# Swapping side chains on a nanobody against a 2'-5' RNA ligase

The target is a 2'-5' RNA ligase from Amycolatopsis.

Target sequence: MKPHEYEFGDRPWPDGKGVLQVYAPIDLTINPEAAAMVDKIRDAMDGAPVSMLDTPGLHVTLDLVADKVIEDLTQSERDDLEDALRARLADMPVYHGFAYPIAYAVGPIMDISPAGPLRTLQQAARDTIRSARGDAACTFRQAKPHMSLGYCHKPTDTDPWSRKVRQIDPAVVPLTITTVELVDVRPDNVTKELGWKPIAPPIPLRAD

Starting nanobody, numbered sequentially like the target: EVQLVESGGGLVQAGGSLRLSCVASGIDISGRWMAWYRQPPGNERDWVATIKPRGTRYADSVKGRFTVSRDNAKNTLYLQMNSLEPEDTATYYCWDLSGNIWGQGTLVTVSS

Every structure here, and every effect of a swap, is predicted by computation rather than measured.

## The CDR1 and CDR3 contacts

Problem. The binder's W33, in CDR1, rests against target D80, A84 and A132 and hydrogen-bonds to D83. How does predicted binding shift with W33Y?

Solution. It shifts sharply downward, leaving no reliable pose. Tyrosine probably cannot reproduce the reach and hydrogen-bond geometry of tryptophan's larger ring.

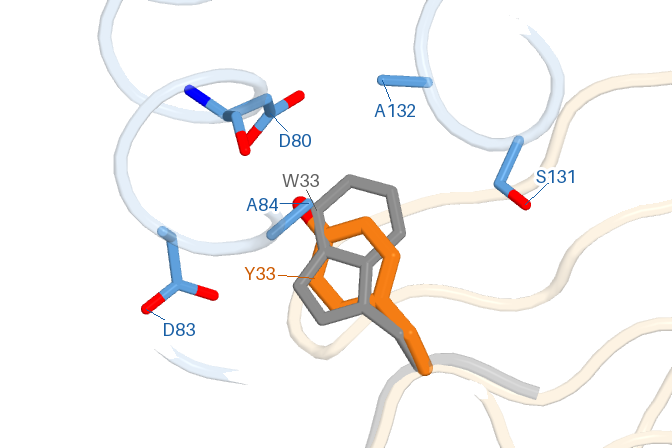
W33Y overlaid on the earlier pose near target D80, D83, A84 and A132, with the old side chain gray, the new one orange and target residues blue. Dashes in these pictures mark polar contacts in a single prediction; the text goes by what most predictions agree on, which may be fewer bonds.

Problem. The binder's N100, in CDR3, lies against target R88. Is N100Y expected to hold on more tightly?

Solution. Seemingly not; its grip loosens greatly and its placement becomes uncertain. Aromatic rings can stack on arginine, but there may be no room here.

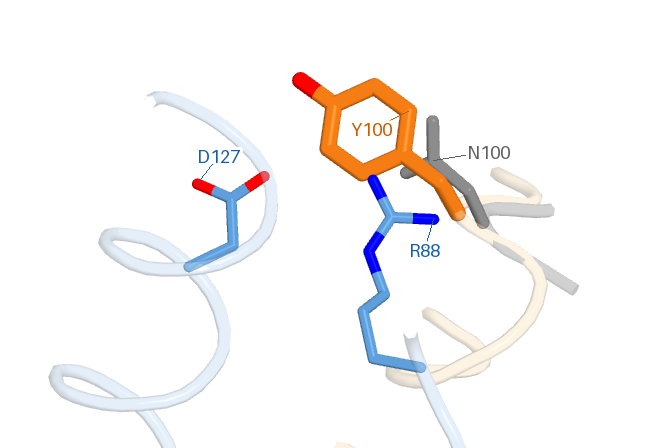
N100Y overlaid on the earlier pose near target R88 and D127.

Problem. The binder's L97, in CDR3, touches target A84, A87 and R88. Is L97R predicted to bind better, worse or the same?

Solution. Much worse, with no dependable pose. A long, charged side chain probably fits poorly against small alanines and near another arginine.

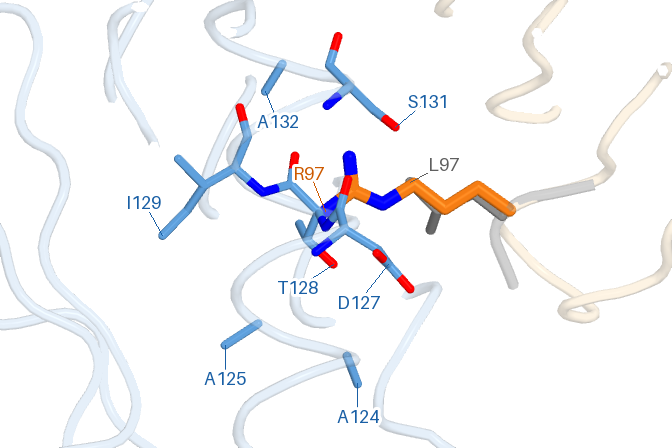
L97R overlaid on the earlier pose near target D127, T128, S131 and A132.

Problem. W33F replaces the binder tryptophan that spans target D80, D83, A84 and A132. Would predicted binding suffer?

Solution. Yes, severely, and no convincing pose emerges. Phenylalanine is smaller and cannot hydrogen-bond to D83. Together with tyrosine, it suggests that aromatic character alone is insufficient.

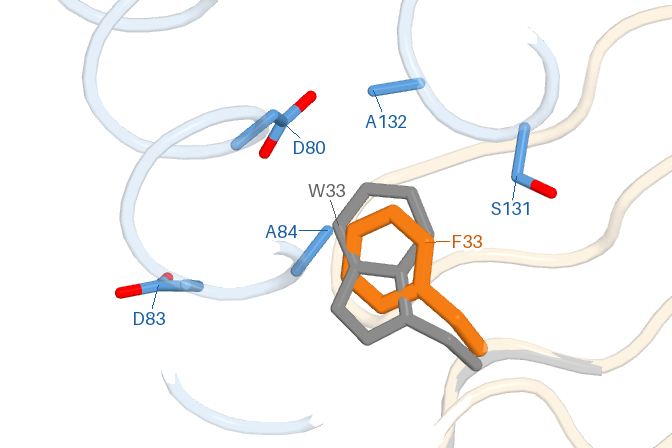
W33F near target D80, D83, A84 and A132.

## Along the target's D80 to A87 stretch

Problem. The binder's S98, in CDR3, sits against target A87. Which way, if any, does S98A move predicted binding?

Solution. Upward, so this becomes the working design. A98 still touches A87, while binder L97 no longer does. Removing the hydroxyl plausibly gives the target's methyl group a better-matched, nonpolar neighbor.

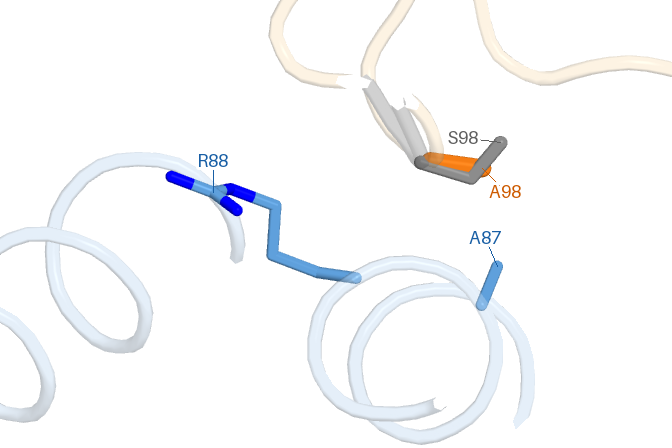
S98A near target A87 and R88.

Problem. The binder's A98 now meets target A87. Does A98W grip more tightly in the prediction?

Solution. Seemingly not; it is far weaker and has no trustworthy pose. Tryptophan is likely too large for a spot that accommodates serine or alanine.

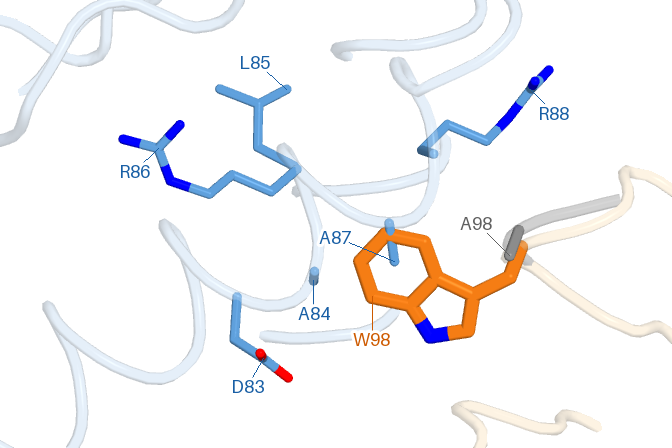
A98W overlaid on the earlier pose near target A84, A87 and R88.

Problem. In the working design, W33 touches target S131 as well as D80, D83, A84 and A132. Is W33K better, worse or the same for predicted binding?

Solution. Far worse, without a settled pose. Lysine could in principle pair with the aspartates, but charge apparently cannot replace a broad, rigid ring.

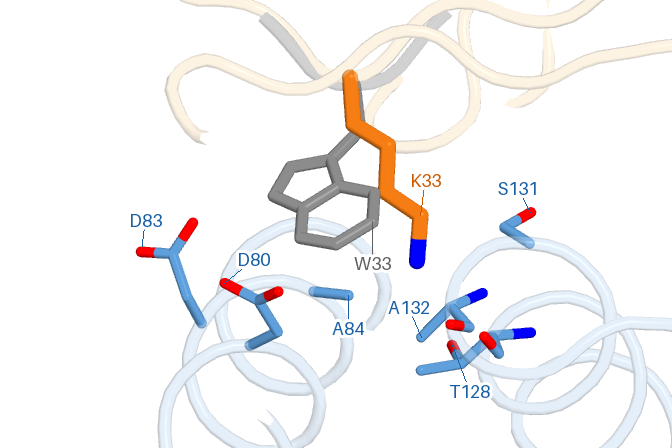
W33K overlaid on the earlier pose near target D80, D83, S131 and A132.

Problem. The binder's K52, in CDR2, forms a salt bridge with target D80. Would K52Y hurt predicted binding?

Solution. No, it holds about steady, and the working design keeps K52. Y52 leans on D80, and binder R57 gains contact with target A132, including a backbone hydrogen bond. These gains may offset the lost salt bridge.

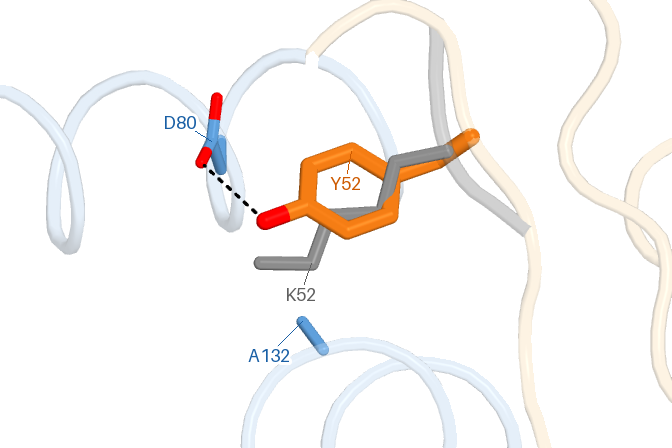
K52Y near target D80 and A132.

## The CDR3 loop

Problem. The working design's L97 contacts target A84, R88 and D127. How does predicted binding respond to L97T?

Solution. It drops steeply, and the pose becomes doubtful. The shorter, more polar threonine probably cannot fill the space between these helical residues.

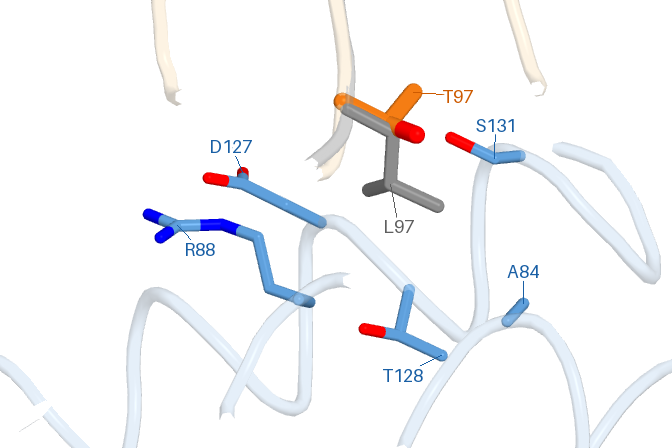
L97T overlaid on the earlier pose near target A84, R88 and D127.

Problem. N100E places an acid where the binder's asparagine touches target R88. Is a tighter hold expected?

Solution. Seemingly not; the hold is much looser, with no credible pose. The contacts do not explain why an opposite charge fares so poorly, though glutamate, like tyrosine, is larger than asparagine.

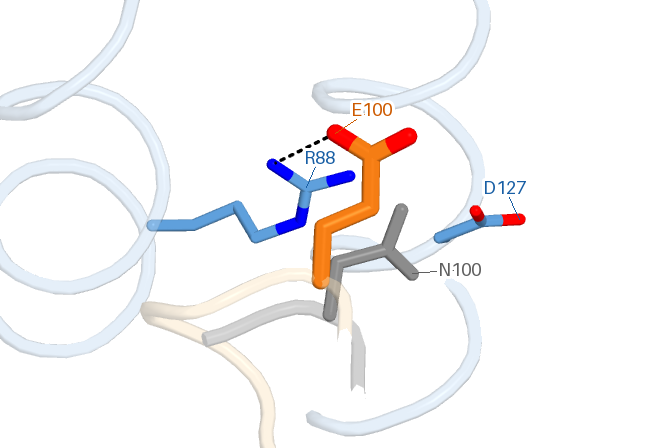
N100E near target R88 and D127.

Problem. L97G removes the binder side chain lying against target A84, R88 and D127. Is predicted binding better, worse or unchanged?

Solution. Much worse, and the binder cannot be placed with confidence. Glycine offers no side chain to bury and may loosen the loop. All the swaps tried here suggest a need for leucine's size and nonpolar surface.

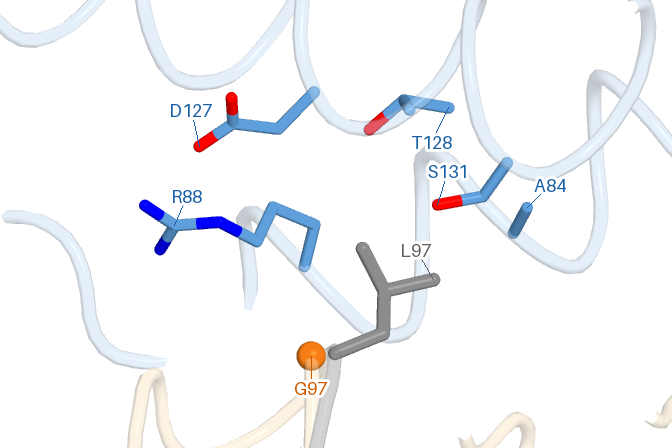
L97G overlaid on the earlier pose near target A84, R88 and D127.

Problem. The binder's G99, in CDR3, makes no consistent contact with the target. Would predicted binding suffer with G99K?

Solution. No, it improves, and the working design now carries S98A/G99K. K99 forms a salt bridge with D91 in a target loop. The gain likely comes from reaching this acid while leaving the other contacts in place.

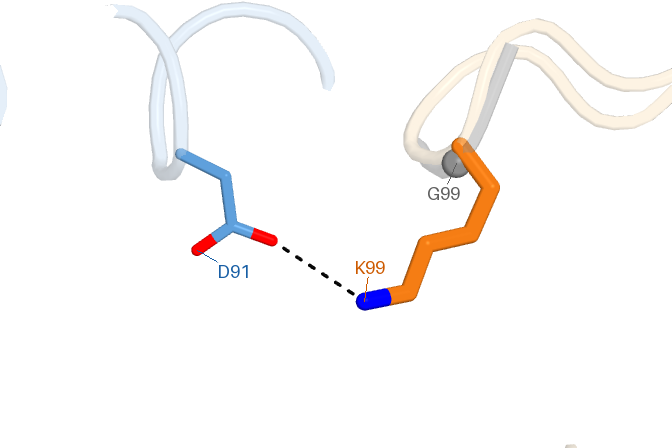
G99K near target D91.

## The CDR2 contacts

Problem. The binder's T50 rests on target S131 and hydrogen-bonds to its backbone. How does predicted binding shift with T50Q?

Solution. It shifts far downward. Q50 hydrogen-bonds to both the backbone and side chain of S131, and binder W33 and R57 also gain bonds to that serine. However, W33 loses its bond to target D83, and binder framework residues Y37 and W47 lose contact with target R130. The longer side chain may push the interface out of register.

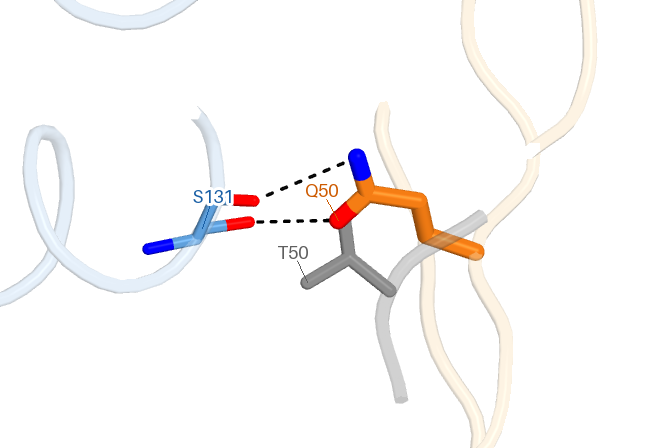
T50Q near target S131.

Problem. The binder's P53 only grazes target D83. Is P53L predicted to hold more tightly?

Solution. Seemingly not; its grip weakens greatly. L53 makes no lasting target contact. Binder W33 trades its hydrogen bond to target D83 for one to S131, binder R57 loses its bond to the target R133 backbone, and binder D46 nears the like-charged target D135. Proline probably helps by holding CDR2 in shape.

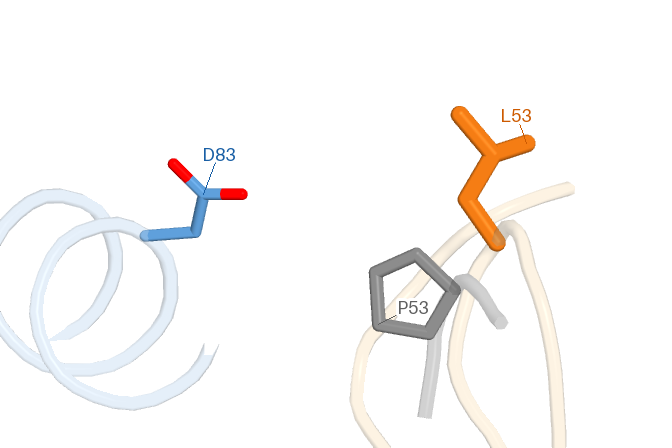
P53L near target D83.

Problem. The binder's R57 lies against target R133 and hydrogen-bonds to its backbone, despite their shared positive charge. Is R57W predicted to be better, worse or the same?

Solution. Far worse, so R57 stays. W57 keeps the backbone bond, touches target R133 and G134, and removes the like-charge pairing. These contacts leave the loss unexplained.

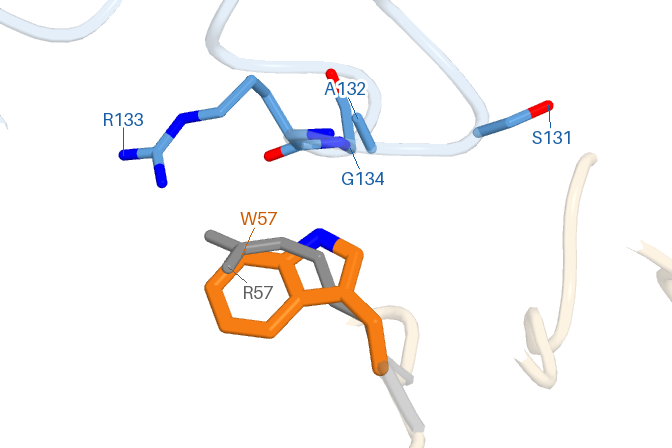
R57W near target S131, A132, R133 and G134.

## The whole interface

The best design carries S98A/G99K. It has a confidently modelled interface and is predicted to bind far better than the starting nanobody.

Final sequence: EVQLVESGGGLVQAGGSLRLSCVASGIDISGRWMAWYRQPPGNERDWVATIKPRGTRYADSVKGRFTVSRDNAKNTLYLQMNSLEPEDTATYYCWDLAKNIWGQGTLVTVSS

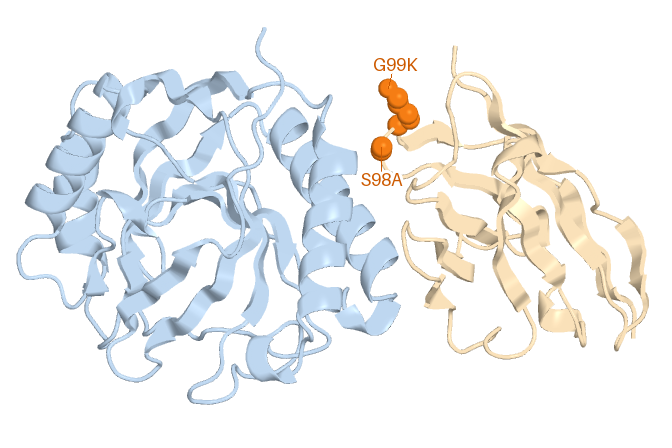
The final complex, with the target pale blue, the binder pale orange and the side chains at S98A/G99K as orange spheres.

On this largely helical site, the predictions favor tryptophan at binder position 33, spanning target D80 to A132 and bonding to D83, and leucine at 97, against target A84, R88 and D127. They favor a small nonpolar residue at 98 facing target A87, a lysine at 99 reaching target D91, and asparagine at 100 beside target R88.

In CDR2, they favor the compact T50 at target S131, the rigid P53, and R57 at target R133. Position 52, facing target D80, accepts lysine or tyrosine. Other binder contacts are untested by swaps: Y37 and W47 on target R130, W95 on D127, and R54 in a salt bridge with D80.

The predictions argue against shrinking binder position 33 or 97, putting a positive charge at either, or adding bulk at 50, 98 or 100. They also discourage replacing a residue merely because it has little contact or sits near a like charge.